# Fitting a minibinder to Apyc1, side chain by side chain

The surface our binder covers on Apyc1, an anti-Pycsar protein from Spirochaetales, is assembled from distant parts of the chain. A stretch near the N-terminus, loops and helical residues from further along, and a segment near the C-terminus come together in one patch. The 90-residue minibinder lays its second and third helices across it.

Target sequence: MKTRPFISNIELTNDGKLSLFFIGTGNAFTKTSFQTNLLLVKGKEHLLIDCGTLCSYAFENLYNGKITDIRNLLLTHPHADHIGGVEEMALAGKYITKQKINLIINDEFKKLLWNQSLRGGIQYSEEGKMTFEDYFNQLKPKQILKKPFEMYEIDAFGMNLKLFRTRHVCTKRDSLKNSQISYGLIIDDKVLFTADTQYNPTQLKFLLDKYKNIEVIFHDCDIKGFSRGVHAAYDELNLLPAEIRAKTYLCHYSEAVNTIDALVDGFAGLAKHWVYYDFD

Starting binder: HSAHSRERARLARQIDEAEAKLRAIAERSTSSLVRALAYFLLDSAQFIREMLQEHERAQRAGSGGASVSLEDIRVMLANLIRLTAKLIAS

Folding the sequences together gives this model.
Amino acid sequence: MKTRPFISNIELTNDGKLSLFFIGTGNAFTKTSFQTNLLLVKGKEHLLIDCGTLCSYAFENLYNGKITDIRNLLLTHPHADHIGGVEEMALAGKYITKQKINLIINDEFKKLLWNQSLRGGIQYSEEGKMTFEDYFNQLKPKQILKKPFEMYEIDAFGMNLKLFRTRHVCTKRDSLKNSQISYGLIIDDKVLFTADTQYNPTQLKFLLDKYKNIEVIFHDCDIKGFSRGVHAAYDELNLLPAEIRAKTYLCHYSEAVNTIDALVDGFAGLAKHWVYYDFD
Amino acid sequence: HSAHSRERARLARQIDEAEAKLRAIAERSTSSLVRALAYFLLDSAQFIREMLQEHERAQRAGSGGASVSLEDIRVMLANLIRLTAKLIAS
Repeated sequence: MKTRPFISNIELTNDGKLSLFFIGTGNAFTKTSFQTNLLLVKGKEHLLIDCGTLCSYAFENLYNGKITDIRNLLLTHPHADHIGGVEEMALAGKYITKQKINLIINDEFKKLLWNQSLRGGIQYSEEGKMTFEDYFNQLKPKQILKKPFEMYEIDAFGMNLKLFRTRHVCTKRDSLKNSQISYGLIIDDKVLFTADTQYNPTQLKFLLDKYKNIEVIFHDCDIKGFSRGVHAAYDELNLLPAEIRAKTYLCHYSEAVNTIDALVDGFAGLAKHWVYYDFD
Repeated sequence: HSAHSRERARLARQIDEAEAKLRAIAERSTSSLVRALAYFLLDSAQFIREMLQEHERAQRAGSGGASVSLEDIRVMLANLIRLTAKLIAS
């Protein structure tokens, strides 16, 4: 992995390498950064991972992009810092660009997203009652694992994407089947991006043993640990083996990130805005 | 050699000026949004300073492989100055 600085305009194409760009690296409540949303670029293709409440603002006003140029989307879970901008994208696709958003989503999450998150805002139109299919082209990943946790796989936009079910907000303590729908990603078998997750070293070890070519981990981190029931705490992540910490960048963090030194504790660092993470 | 050192010194002064403006905004503004944007742009200024320091180290080492040119750093800094001016005007 190599870092390359953002110059002045966000890139939606490149020379063929996998590149990652964090729109923001903060948690749902950040006031000094933007929410963790991730732009993937590979050759002529792009994929936005999550579009939170502030994503389109940051994209256009800080990175000199146009949100209407984003055609391809993957959503990790239905919290506002991950989906709060999706209504804007759907409406812009329908009425401005006249092109539906390509959305990587399984049937379970599709039903939840439409019925619980979007329908209230965008079902009614002057054209009648709209459906999910009026706004989105579903790209459905294939299930490749059911136990010990669900995994899905799709080849899309020149990338291989594996989704793994995470334990995030549970209605019963630490129960995966009672967790809110939430997925982490493995991208081109090189990058593990947890999205939002409790600390789950068993799942992490399982994935790293199965996918031995993972070079970098971007891991959810609750710096103070006050939300360890829904986010991995920094003190919990410090229990990981040194070889795992050495490839781990922390993301989805609060302003309390200034109270730690991730490098001294053996982490690869913090996920940063203003950089592309480039993979050969 | 001395042309590169003079250009780096000029860019460093421009970073300092932008940071001073952004700190003043962050300290004096009554808008939480304006303060948040000022802190986000201060993070950009620190990143540009790190790129300038990396460029200096790579050239002293004779590696020929700084990740950015001085021209790239100038463009990054011009963008920061533009964003800072927009924030002041708001």

Every structure and every effect on binding here comes from computation, not experiment. Each round alters the parent, meaning the best design so far, and is judged against it.

## The T32 loop and the N-terminal stretch

Round 1 is Y39N, in the binder's second helix, where the tyrosine rests against target T32. Would binding suffer?

Result: No, it is predicted to hold steady, and the parent stays. N39 has no lasting target contact, and binder D43 loses its hydrogen bond to target W274. Neither seems essential in this design.

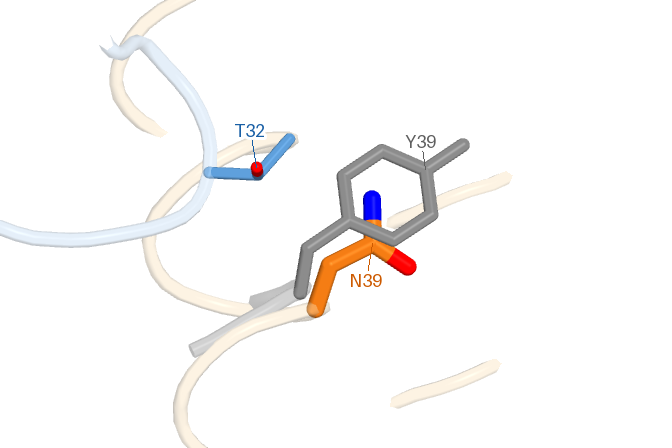
Y39N beside target T32, with the old side chain gray, the new one orange and target residues blue. Each close-up shows one of several predicted models, with close polar atoms joined by dashes; a bond that most other predictions lack is treated as absent in the text.

Round 2 moves to the third helix with M76E. The methionine lies against target P5 and I7. Should this variant bind worse than the parent?

Result: Yes, far worse in the prediction, so it is dropped. The model finds no convincing placement for the binder. A likely reason is that proline and isoleucine offer a charged carboxylate nothing to make up for lost water.

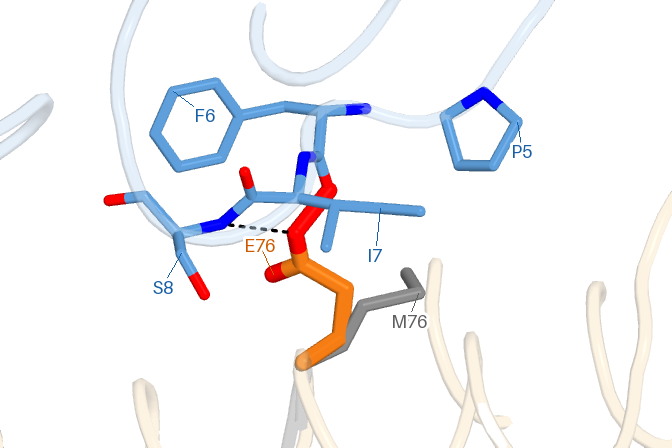
M76E with target P5, F6, I7 and S8.

Round 3 tries M76W at the same spot over target P5 and I7. Is this a favorable change?

Result: No, it is computed to be strongly unfavorable, and M76 stays. Again the binding arrangement is uncertain. Being hydrophobic is apparently not enough: a rigid indole may not fit where a slim, flexible methionine does.

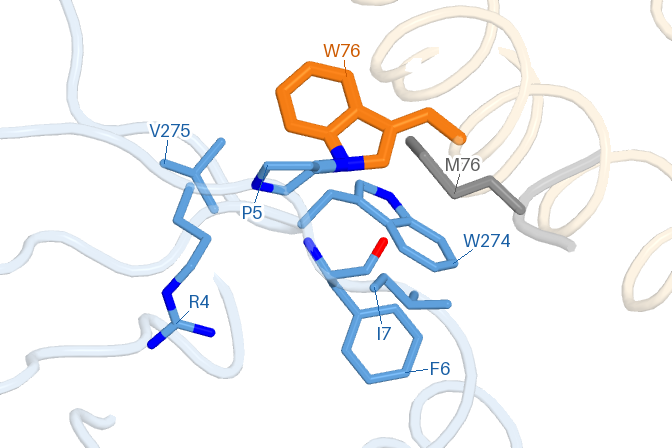
M76W with target R4 through I7, W274 and V275.

Round 4, R82G, removes a third-helix side chain that hydrogen-bonds to target N64. Any binding benefit?

Result: No predicted benefit and no harm, so the parent stands. Glycine makes no persistent contact. The lost bond may be worth little because water can satisfy both partners.

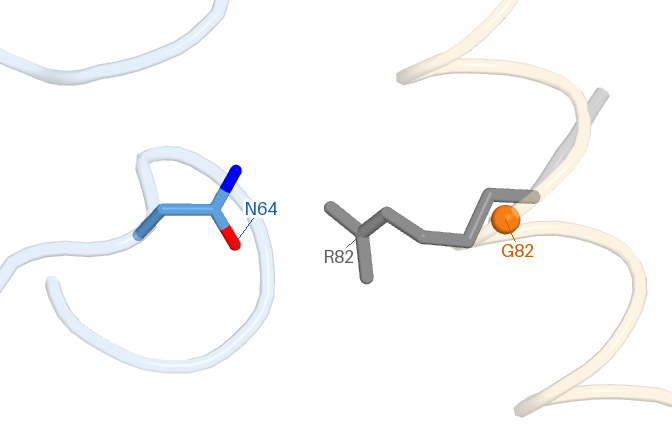
R82G next to target N64.

## The aromatic patch and its surroundings

Round 5 pairs F40H with M51F in the second helix. F40 sits among target S33, F34, L62, Y63, H273 and W274, while M51 touches target P5. Would the pair hurt binding?

Result: No, modelled binding improves, and this becomes the parent. H40 keeps most of those neighbors and adds hydrogen bonds to target Y63 and, through backbone, W274. F51 stays on P5. Binder L33, A36 and L41 gain contacts, while D43 loses its bond to W274 and F47 leaves P5. A polar ring may suit position 40, or a broader side chain position 51, but the credit cannot be divided.

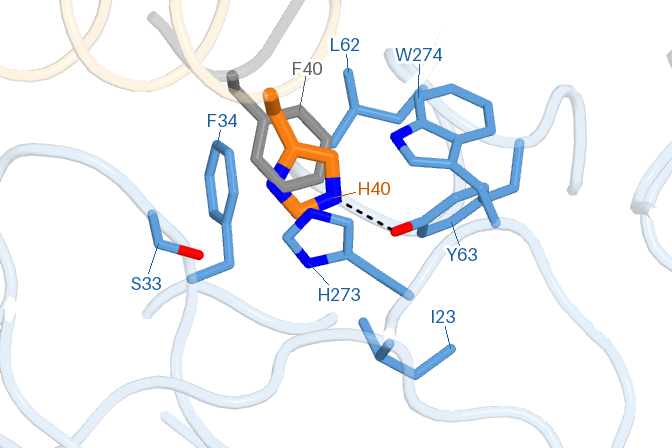
F40H among target S33, F34, L62, Y63, H273 and W274.

Round 6 is S67T, at a binder loop residue with no consistent target contact. Should we expect weaker binding?

Result: No, the prediction is about the same, and S67 remains. Threonine only grazes target T3 and P5, probably too lightly to matter.

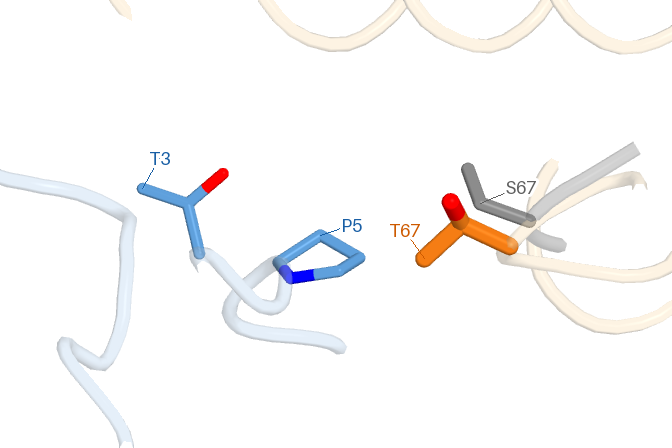
S67T near target T3 and P5.

Round 7 puts M76K in place of the methionine lying on target P5 and I7. Does the change help?

Result: No, predicted binding is far worse, and it is discarded. Lysine reaches I7 and hydrogen-bonds to the backbone of target F6, but the P5 contact goes, as does binder D72's contact with I7. Taken with glutamate and tryptophan, this suggests a site that needs a side chain both nonpolar and slender.

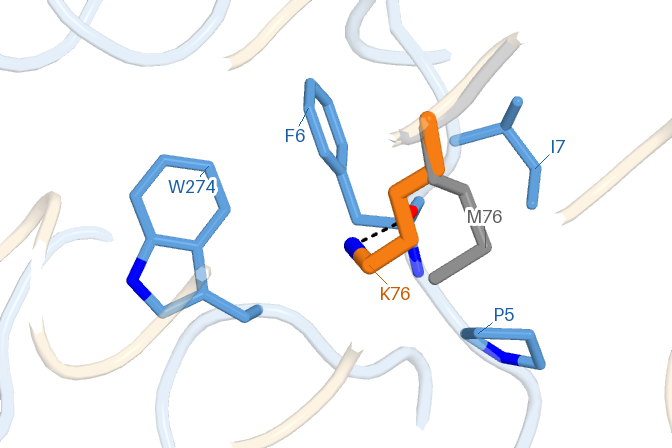
M76K with target P5, F6, I7 and W274.

Round 8, A36L, enlarges a second-helix alanine that touches target T32 and F34. Any gain?

Result: Yes, a predicted benefit, and L36 joins the parent. Leucine spans target K31, T32, S33 and F34, although binder L33 loses touch with F34. The longer side chain plausibly fills space that alanine leaves open along this loop.

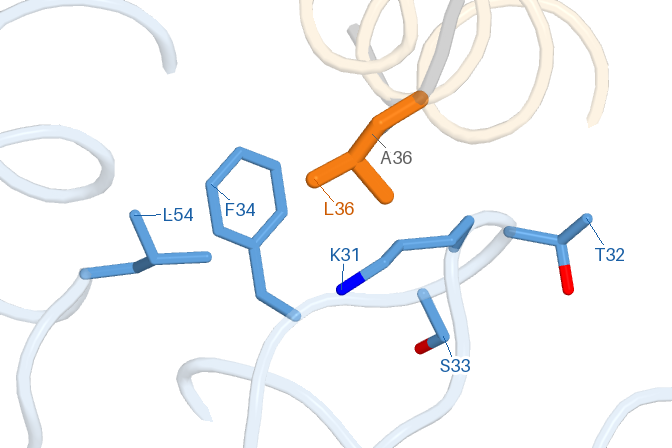
A36L against target K31 through F34 and L54.

## Along the T32 loop, I7 and W274

Round 9 applies Y39N to this parent, whose tyrosine still leans on target T32. Would binding suffer here?

Result: No, computed binding holds level, and the parent is unchanged. Asparagine now touches T32 too, and seems an adequate stand-in in this setting.

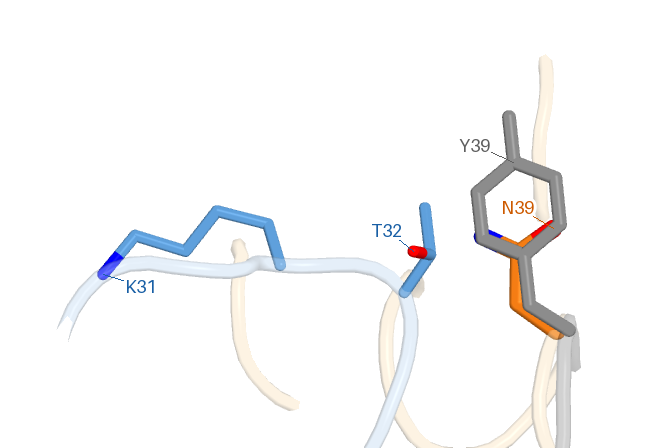
Y39N beside target K31 and T32.

Round 10 is V75R, at a third-helix valine that contacts target I7. Should the arginine variant bind worse?

Result: No, it is expected to bind better, and it becomes the parent. R75 still lies against I7, presumably using its hydrocarbon stem, and shows no salt bridge. The visible changes are elsewhere. Binder H40 trades its bonds to target Y63 and W274 for a backbone-mediated bond to H273 and a different bond to W274. Binder S44 gains a bond to H273, and L36 leaves target K31. The binder may be seated differently, though the contacts do not show why.

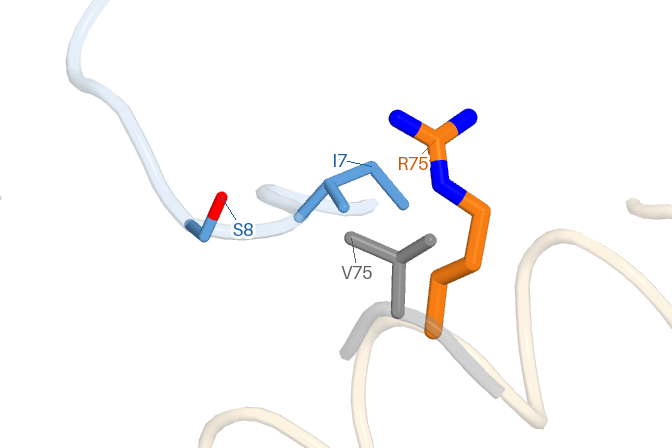
V75R with target I7 and S8.

Round 11 makes Y39N with R75 in place, again replacing the ring that touches target T32. Is it favorable?

Result: No, the predicted loss is large, and Y39 stays. N39 still touches T32, but the round 10 changes at binder L36, H40 and S44 all reverse. Tyrosine may support that newer arrangement, although the local contacts do not explain so large a drop. A substitution tolerated in one parent can be costly in the next.

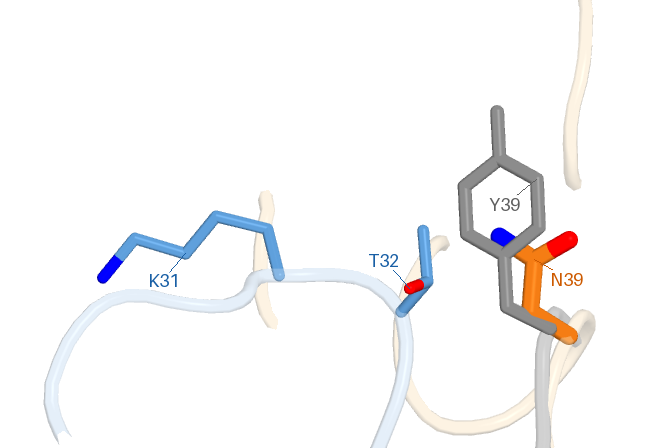
Y39N in the R75 parent, with target K31 and T32.

Round 12, N79F, replaces a third-helix asparagine that touches target I7 and S8 and hydrogen-bonds to the I7 backbone. Any benefit?

Result: Neither benefit nor harm is predicted, so N79 is kept. Phenylalanine reaches target F6, S8, L62, N64 and W274, and binder H40 regains its bond to Y63. The wider packing may merely repay the lost backbone bond.

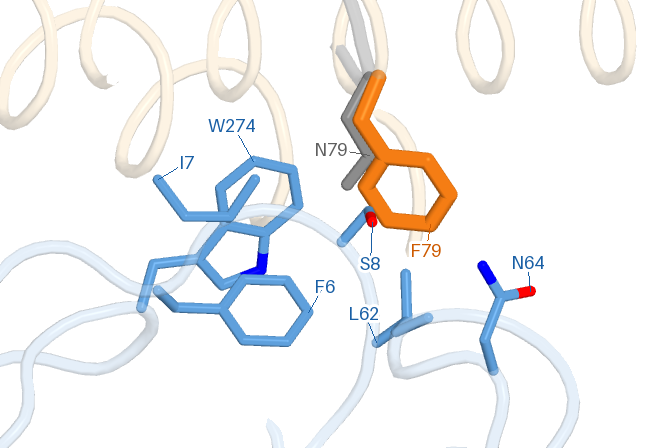
N79F among target F6, I7, S8, L62, N64 and W274.

## Around H273 and W274

Round 13 combines Y39N with D43Q, one helical turn away. Y39 meets target T32, and D43 meets target H273. Would binding suffer?

Result: Yes, modelled binding weakens, and the pair is set aside. Both contacts persist, and Q43 adds a hydrogen bond to the T32 backbone. Binder H40 gains bonds to target Y63 and H273, but both it and S44 lose their bonds to W274. Since Y39N alone hurts this parent, D43Q need not be the culprit.

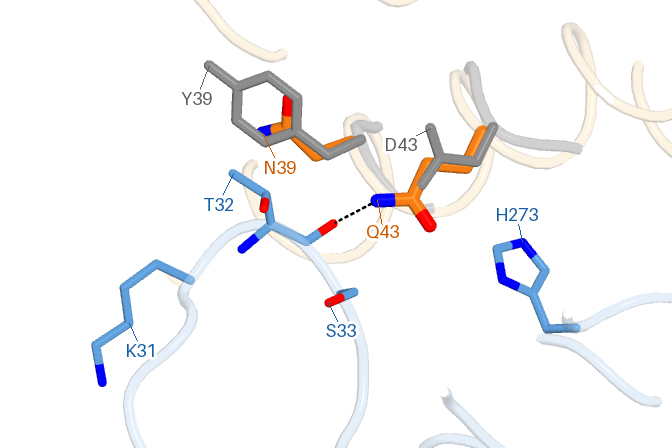
D43Q and Y39N with target K31, T32, S33 and H273.

Round 14 brings H40F and N79Y. H40 touches target F34 and L62 and hydrogen-bonds to H273 and W274, while N79 sits on target I7 and S8. Should this variant bind worse?

Result: No, it is predicted to roughly match the parent, which stays. F40 keeps those neighbors and gains a backbone-to-backbone bond with target T32, but loses the bond to W274. Y79 packs much as F79 does and hydrogen-bonds to target N64 and the L62 backbone. Binder L37 pulls away from target F34 and Y57, so gains and losses may cancel.

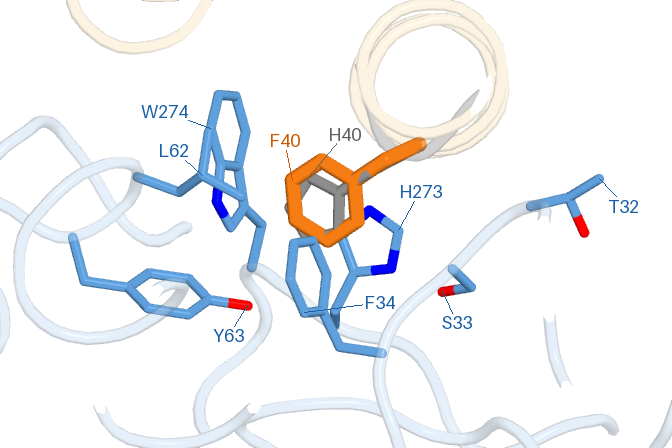
H40F with target T32, F34, L62, H273 and W274.

Round 15 is F47V, at a second-helix ring lying against target K272 and H273. Is the smaller side chain favorable?

Result: Yes, the prediction improves, and V47 is carried forward. Valine contacts target K272, W274 and V275. Binder S44 gains a backbone-mediated bond to H273, H40 meets Y63, and F51 reaches T3. Less bulk may let the helix settle more snugly, outweighing the loss of binder E50's salt bridge to K272 and L37's contact with Y57.

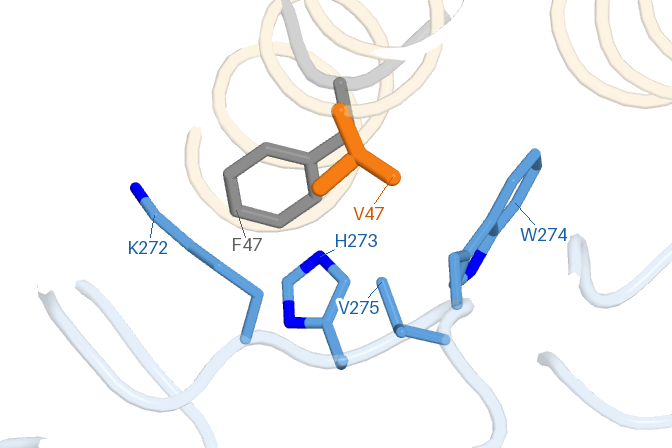
F47V against target K272 through V275.

Round 16 joins H40F with S67T. H40 nestles among target F34, L62 and Y63 and bonds to H273 and W274, while S67 just brushes target T3. Any benefit?

Result: None is predicted, nor any harm, and the parent stands. F40 again makes the backbone bond with target T32, binder S44 loses hydrogen bonds to H273 and W274, and T67 has no stable contact. Together with round 14, this suggests either ring can serve at position 40.

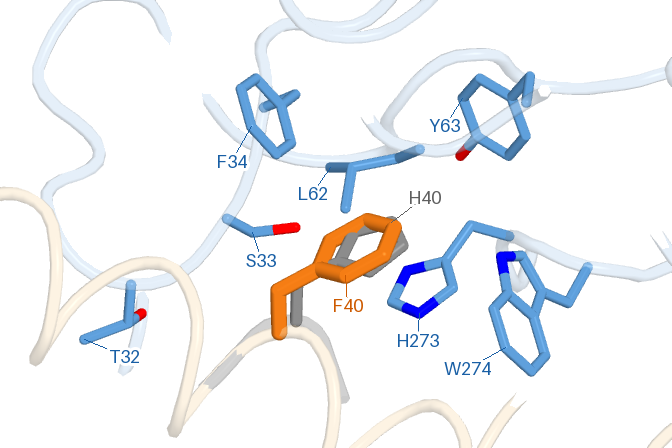
H40F in the V47 parent, with target T32, F34, L62, Y63, H273 and W274.

## What Apyc1 wants from a binder

The best design comes from round 15 and carries A36L, F40H, F47V, M51F and V75R. It is predicted to bind far better than the starting design, with a confidently modelled interface.

Final binder: HSAHSRERARLARQIDEAEAKLRAIAERSTSSLVRLLAYHLLDSAQVIREFLQEHERAQRAGSGGASVSLEDIRRMLANLIRLTAKLIAS

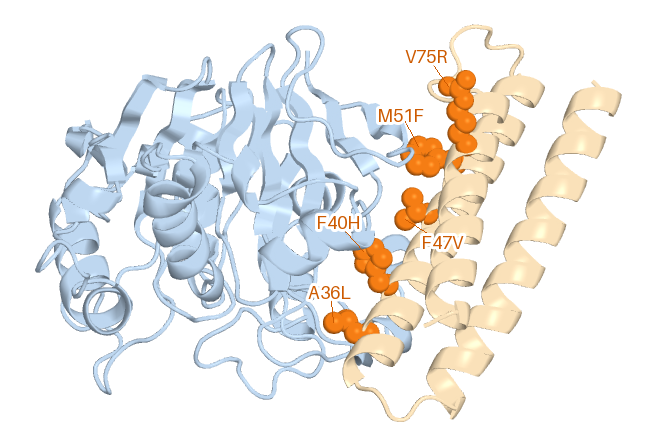
The final complex, with the target pale blue, the binder pale orange and side chains that differ from the start as orange spheres.

On the binder's second helix, the predictions favor leucine at 36 along the target's T32 to F34 loop, and a ring at 40 among target F34, L62 and H273. They prefer compact valine to phenylalanine at 47, beside target W274 and V275. Binder S44 hydrogen-bonds to target H273 and W274, and F51 covers target T3 to P5, though neither is tested alone.

On the third helix, they favor slender, nonpolar methionine at 76 against target P5, I7 and W274, and arginine over valine at 75. Binder positions 67, 79 and 82 tolerate the changes tried, and extra contacts at 79 bring no computed gain.

The predictions warn most strongly against a charge or a bulky ring at binder position 76, and against trading Y39 for asparagine once R75 is present.